The binder covers a surface of a bacterial PIN domain-containing protein where helices present a patch of leucine, cysteine and threonine side chains, bordered by glutamine, lysine and arginines.

Target sequence: MVMNDYVADTHALCWYLTRDPRLGTQAQAVFEQAASGNAKIWVSSIVLAEMFYLLDKQGRSFLFGELFEKLEQVEQFTFIDFVAEDTLQFSHFLAIPEMHDRIIVASAAKLAAVCLTKDEKIIASGLVNTRW

Starting minibinder sequence: MTEEERRRAAAKRRLLRLVEEAVMAEDYDRAREFVRNAEEDPDGLYFVLLLLVNEAEDAKTPEAGKRRLRRHIEELRAFQAEEERRLAQ

Predicted starting complex, target first:
């Protein structure tokens, strides 16, 4: 069986990690499939950076290392880097104006992954498959 | 400080107290409810508090979880107090 690849945006990952009911029901099911070993969730370096800033705003950036290690140690999560060559693909994603979202969507396209997002601009763009 | 800044600071202090009290009572669902029912979180406080409540619930013993949570809340109060002094200058 071919295991599906997913890329989570920052809201999806944070709401999963905090057990927030605002996480969409299909996205929740994907995280549960990944926890059972039946899906892989890729985490962009930009999502990790945004999580650091959320913690840092409360003087809690020291918690980031523990969170990073937890994500790194489990098989369902894999990190994907944003590298210089990825910027060459941005002309394919002009319909997504926000830079952070463009990086996330470009990562999903690179991996042929489904993007876990509620963002209506990403969904309406049709540039990647989405699930919420 | 502006009136809005004072109001937000007071709301943050109240939220920290309510979350601490709920966790000390081992009512983790109530603690999370206080966070979810607060105003929008532009500063990341909700993310931090939910992580801390979950950490306290998942601790080896309730006593260890409560002690760790209380330490974090004390540090958040100190951080908030420093921010309030900065805004008052």
């Amino acid at each position: 069986m071919v295991m599906n690849d997913y890329v989570a945006d920052t809201h999806a990952l944070c709401w999963y990690l905090t057990r927030d009911p605002r996480l969409g029901t299909q996205a929740q099911a994907v995280f549960e499939q990944a926890a059972s070993g039946n899906a892989k969730i890729w985490v962009s370096s930009i999502v990790l950076a945004e999580m650091f800033y959320l913690l840092d705003k409360q003087g809690r950036s020291f918690l980031f290392g523990e969170l990073f290690e937890k994500l790194e140690q489990v098989e369902q999560f894999t990190f994907i880097d944003f590298v210089a060559e990825d910027t060459l693909q941005f002309s394919h994603f002009l319909a997504i104006p926000e830079m952070h979202d463009r990086i996330i969507v470009a990562s999903a396209a690179k991996l042929a992954a489904v993007c876990l997002t509620k963002d209506e601009k990403i969904i309406a763009s049709g540039l990647v498959n989405t699930r919420w | 400080m502006t009136e809005e800044e004072r109001r937000r600071a007071a709301a943050k202090r109240r939220l920290l107290r309510l979350v601490e009290e709920a966790v000390m009572a081992e009512d983790y669902d109530r603690a999370r409810e206080f966070v979810r029912n607060a105003e929008e979180d532009p500063d990341g406080l909700y993310f931090v508090l939910l992580l801390l409540v979950n950490e306290a619930e998942d601790a080896k013993t309730p006593e260890a979880g409560k002690r760790r949570l209380r330490r974090h809340i004390e540090e958040l109060r100190a951080f908030q107090a420093e921010e309030e002094r900065r805004l008052a200058q």

The binder's third helix lays Phe47, Val48, Leu50 and Leu51 across this patch, while its fourth helix meets the rim around target Arg60. All structures and changes in binding described here come from prediction, not from measurement.

The first variant, Asp41Ala, leaves the calculation indifferent, so the starting design remains the incumbent, the design on which the next variant is built. Neither side chain at this loop position holds a target contact. Neighboring binder residues lose backbone hydrogen bonds to target Lys57 and Gln58 at no evident cost.

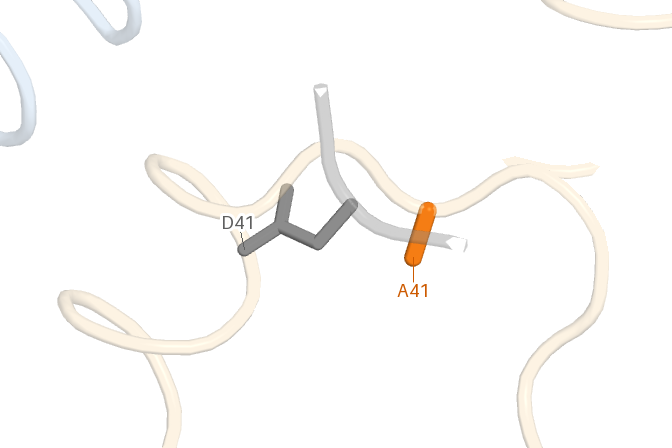
Asp41Ala, with the old binder laid onto the new pose, shows the old side chain in gray and the new in orange; target residues, blue in close-ups, are too distant to draw. These views use one predicted model apiece and draw its polar contacts as dashes; the discussion ignores those that don't recur across predictions.

Pro42Ser, Phe47His, Leu51Tyr and Glu57Lys together are disfavored by the calculation. Phe47 rests against target Cys14, Thr18, Leu54, Leu55 and Leu67, whereas histidine keeps only Leu54. Position 51 shifts from target Thr18 to Leu67, and Ser42 and Lys57 of the binder make no lasting contact. Poorer filling of the nonpolar patch is a plausible cause, though no replacement is isolated.

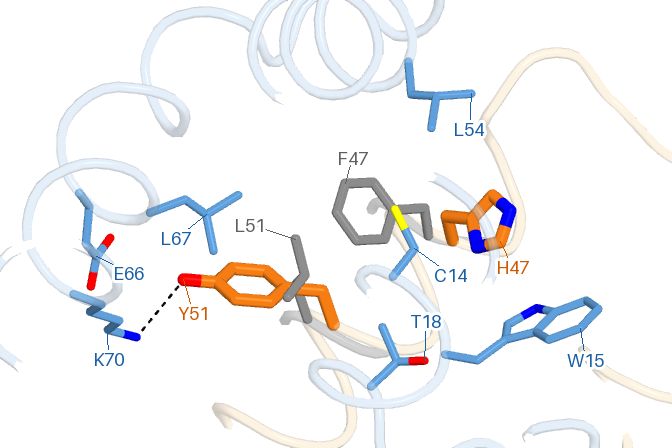
Phe47His and Leu51Tyr appear with target residues including Cys14, Thr18, Leu54 and Leu67.

Phe47Tyr alone is also disfavored. Tyrosine retains target Cys14 and Leu54 but loses Thr18, Leu55 and Leu67. The added hydroxyl probably fits poorly in this largely nonpolar site and unseats the ring.

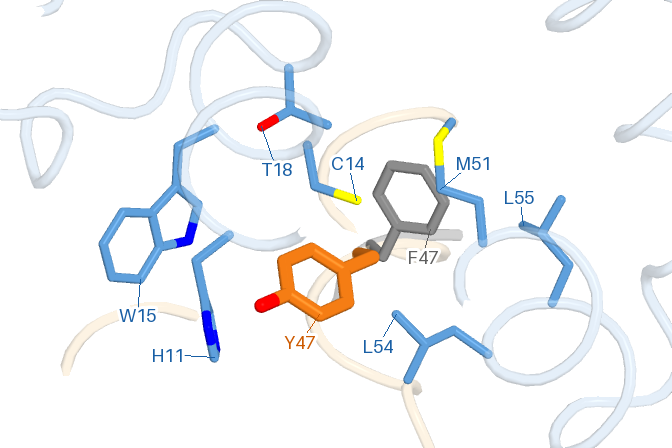
Phe47Tyr is shown among target residues including Cys14, Thr18, Leu54 and Leu55.

Glu75Gly is favored by the calculation and becomes the incumbent. The fourth-helix glutamate lies against target Arg60 and forms a salt bridge with it, while glycine only grazes it. The contacts do not explain the gain, but they show that a modelled salt bridge can be dispensable.

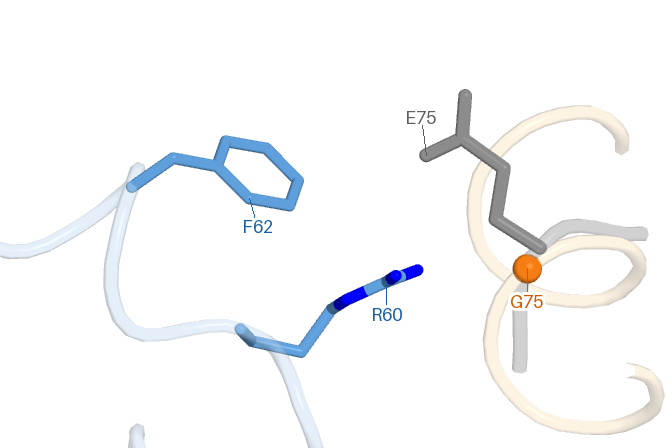
Glu75Gly is shown beside target Arg60 and Phe62.

Leu50Ile with Leu76Tyr is strongly disfavored. In the incumbent, Leu50 meets target Thr18, and Leu76 meets target Gln58 and Arg60. The variant cannot be placed reliably on the target, so its contacts are unknown. Either a beta-branched residue in the third helix or a bulky ring in the fourth could be responsible.

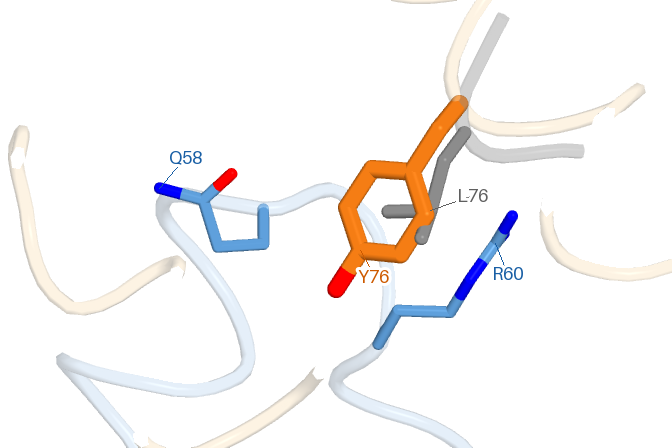
Leu76Tyr is drawn with target Gln58 and Arg60.

Gly44Ser is favored and is carried forward. Glycine, near the start of the third helix, hardly reaches target Leu54 and Gln58. Serine sits against target Leu54 and Lys57 and hydrogen-bonds to Gln58. A small polar side chain seems to fill spare room here, outweighing the contacts that binder Asp43 loses.

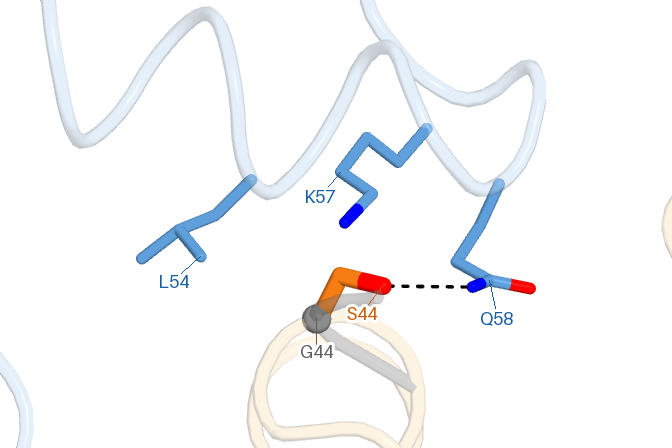
Gly44Ser appears with target Leu54, Lys57 and Gln58.

Pairing Val48Ile with Leu50Phe gives a variant that the calculation strongly disfavors. Ile48 keeps target Leu55 and Gln58 and adds Arg60, Phe50 still meets target Thr18, and binder Leu76 loses target Gln58. These modest shifts do not explain so large a drop, although the larger side chains may crowd the interface.

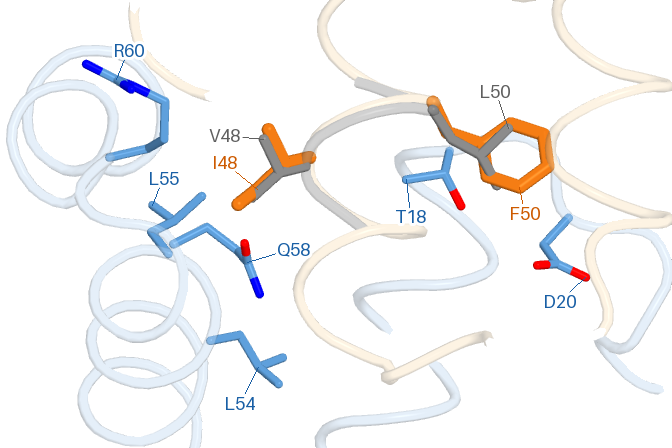
Val48Ile and Leu50Phe are shown with target residues including Thr18, Leu55, Gln58 and Arg60.

The combination of Arg36Lys, Leu52Tyr, Asn54Gln and Phe79Tyr is disfavored. Position 36 trades target Pro21 and a hydrogen bond to the Arg19 backbone for contact with Arg22. Binder position 54 moves its hydrogen bond from the backbone of target Thr18 to that of Leu17, and Tyr79 loses target Lys57. Tyr52 gains target Leu63 and a hydrogen bond to Arg60, but its effect cannot be separated from the rest.

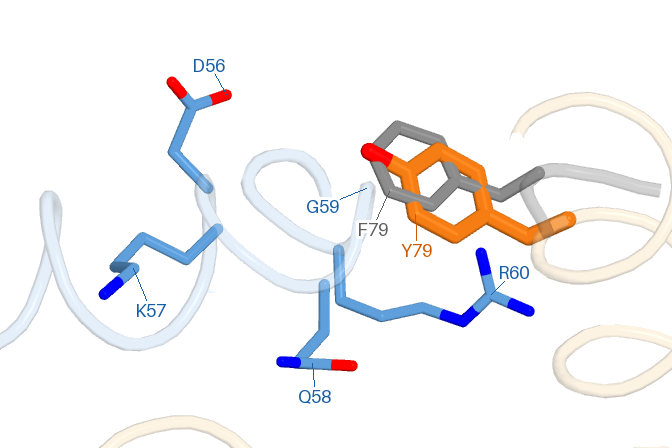
Phe79Tyr is drawn beside target Asp56 through Arg60.

Arg14Glu, Asp43Glu and Leu45Asn are favored as a group, giving a new incumbent. Binder position 14 has no stable target contact before or after, Glu43 only brushes target Lys57, and position 45 moves from target Gln58 to Leu54. Elsewhere, binder Glu39 gains a salt bridge with target Arg22. A more negative binder may suit this basic surface, but no single replacement earns the credit.

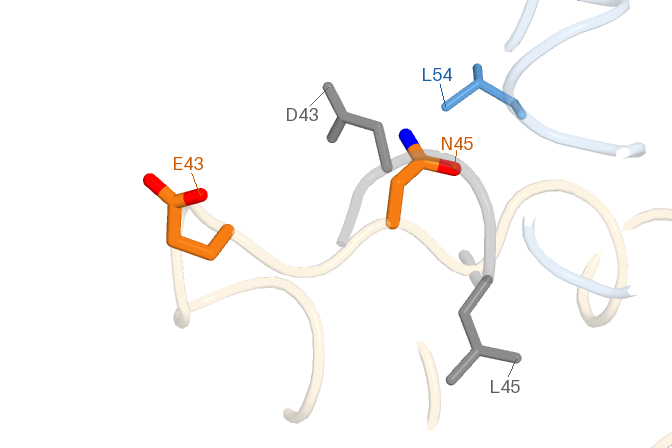
Leu45Asn and Asp43Glu appear with target Leu54, the old binder laid onto the new pose.

A variant carrying Glu39Leu, Val48Ala, Leu50His and Asn54Ser is heavily disfavored. Leu39 touches target Arg22 but cannot form the salt bridge, Ala48 no longer reaches target Leu55, and Ser54 loses target Arg19. His50 brings a polar ring against target Thr18 and Asp20. Lost charge pairing and thinner nonpolar packing may both contribute.

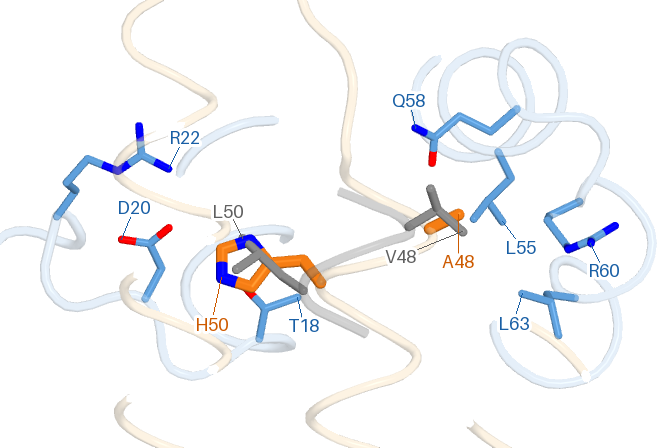
Val48Ala and Leu50His are shown with target residues including Thr18, Asp20, Leu55 and Gln58.

Glu39Asp, on its own, is strongly disfavored by the calculation. The loop glutamate pairs with target Arg22, whereas aspartate holds no target contact, and binder Arg36 loses Arg22 as well. The charge is unchanged, so the likely problem is reach, aspartate being one methylene shorter.

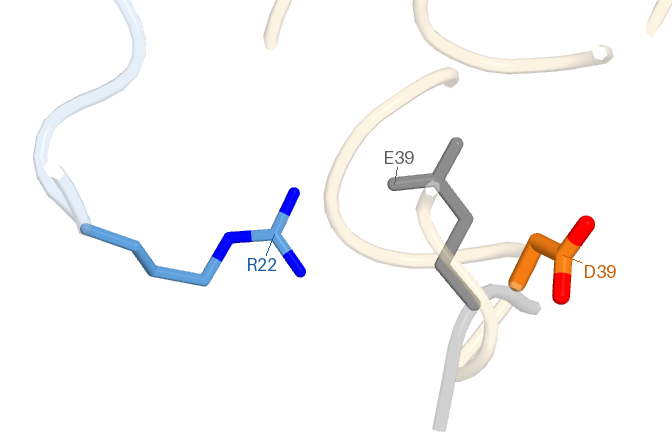
Glu39Asp is drawn with target Arg22.

With Glu39Gln, Tyr46His and Leu50Asn, the design is again strongly disfavored. Neutral Gln39 loses the salt bridge to target Arg22, and His46 gives up the tyrosine's contact with target Gln58. Asn50 still meets target Thr18, but an amide is probably a poor substitute for leucine's nonpolar surface.

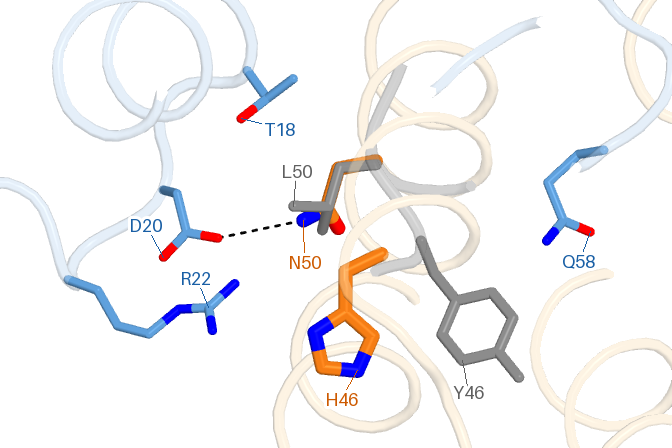
Leu50Asn and Tyr46His appear with target Thr18, Asp20, Arg22 and Gln58.

Arg36Leu, Pro42Asp, Asn45Leu and Leu52Phe are favored together, and all pass into the incumbent. Leu36 keeps target Pro21 while removing a positive charge near target Arg22. Asp42 skims target Gln58, and the restored Leu45 rests against it. Phe52 engages target Arg60 and Leu63, where leucine scarcely reaches the latter. The Glu39 salt bridge disappears, so it is not essential in this setting; added packing and less repulsion at position 36 may compensate.

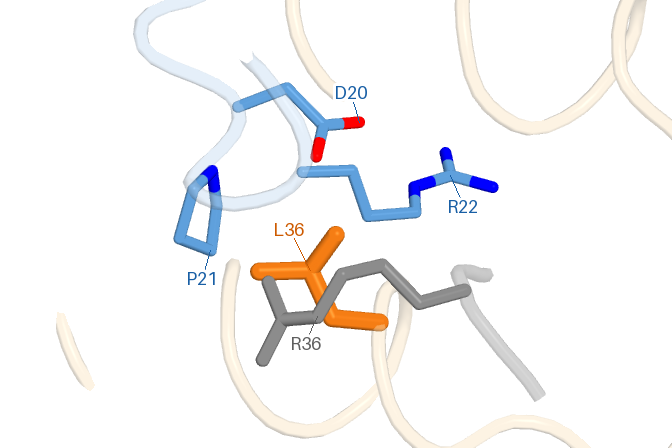
Arg36Leu is shown beside target Asp20, Pro21 and Arg22.

Asp41Ala with Tyr46Lys is favored by the calculation, and both are kept. Position 41 still makes no lasting contact. Lys46 puts a positive charge near target Arg22, which the tyrosine only grazes, so the direct contacts do not explain the gain. Binder Ser44 acquires a hydrogen bond to the backbone of target Leu54, which suggests an indirect adjustment.

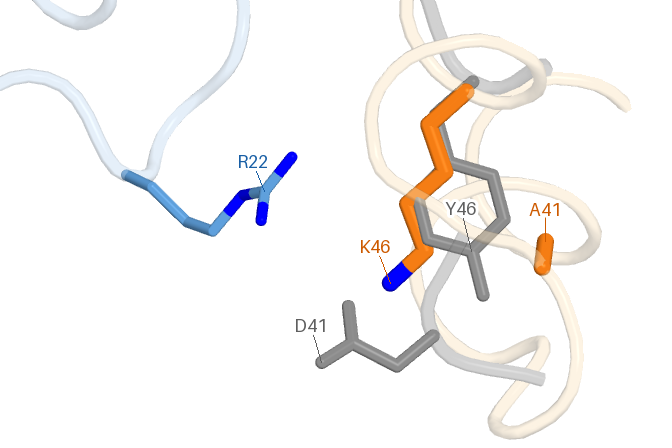
Tyr46Lys and Asp41Ala are drawn with target Arg22.

Leu76Ile is neither favored nor disfavored, and the incumbent stands. Both isomers lie against target Arg60, and binder His72 gains contact with target Leu63. Either aliphatic shape appears adequate here.

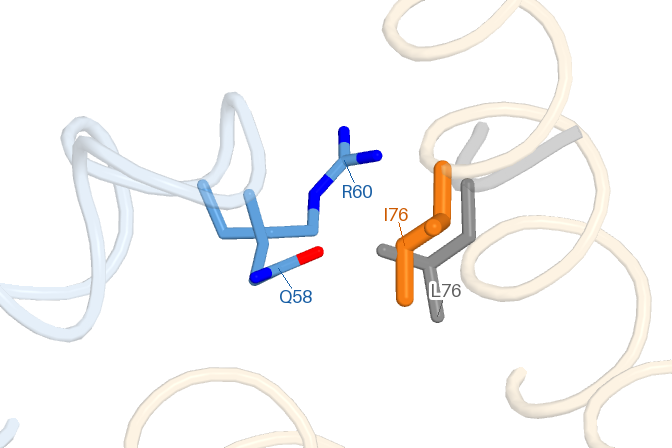
Leu76Ile appears with target Gln58 and Arg60.

Asp42Met plus Leu76Asp is disfavored. Position 42 exchanges the incumbent's salt bridge to target Lys57 for simple packing, while position 76 exchanges packing on target Arg60 for a salt bridge. Hydrogen bonds from binder Ser44 to target Leu54 and from binder Gly75 to target Arg60 also vanish. The new ion pair apparently does not repay these losses.

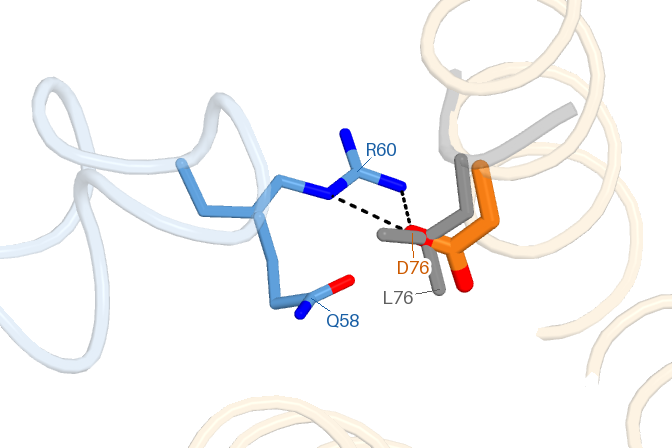
Leu76Asp is shown with target Gln58 and Arg60.

The best design overall carries Arg14Glu, Arg36Leu, Asp41Ala, Pro42Asp, Asp43Glu, Gly44Ser, Tyr46Lys, Leu52Phe and Glu75Gly. The calculation strongly favors it over the start and predicts its interface with confidence.

Final sequence: MTEEERRRAAAKRELLRLVEEAVMAEDYDRAREFVLNAEEADESLKFVLLLFVNEAEDAKTPEAGKRRLRRHIEGLRAFQAEEERRLAQ

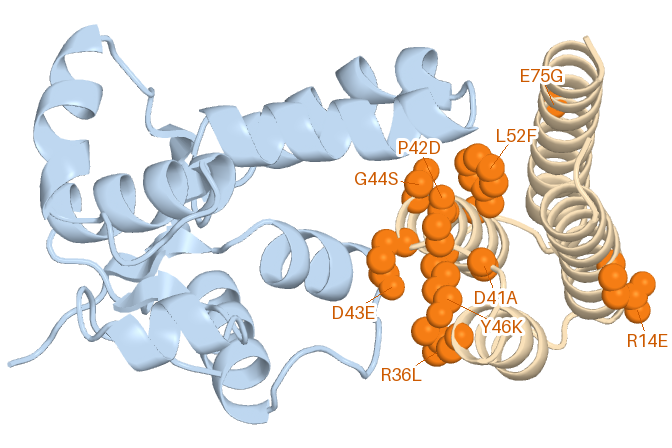
The whole final complex shows the target in pale blue and the binder in pale orange, with side chains that differ from the start as orange spheres.

Against this target, the predictions favor a third helix with a nonpolar center: Phe47 on target Cys14, Thr18, Leu54 and Leu55, Val48 on target Leu55 and Gln58, and Leu50 and Leu51 on target Thr18. Serine at binder position 44, hydrogen-bonded to target Gln58, and glycine at 75, beside target Arg60, are each favored in isolation. Leu36 on target Pro21 and Phe52 on target Arg60 and Leu63 have support only as part of a group. Binder position 76 accepts leucine or isoleucine, and Phe79 covers target Lys57 through Gly59. Around the rim, the favored design answers basic residues with acids: binder Asp42 pairs with target Lys57, Glu43 with target Arg22, and Glu57 and Asp58 with target Arg19.

The predictions argue against polar rings at binder position 47 and against shortening Glu39 while it pairs with target Arg22. Every variant that replaces Leu50 is strongly disfavored, although each also carries other replacements. Charge pairing is not favored everywhere: beside target Arg60, the calculation prefers designs with glycine at 75 and an aliphatic side chain at 76 to those with an acid at either position.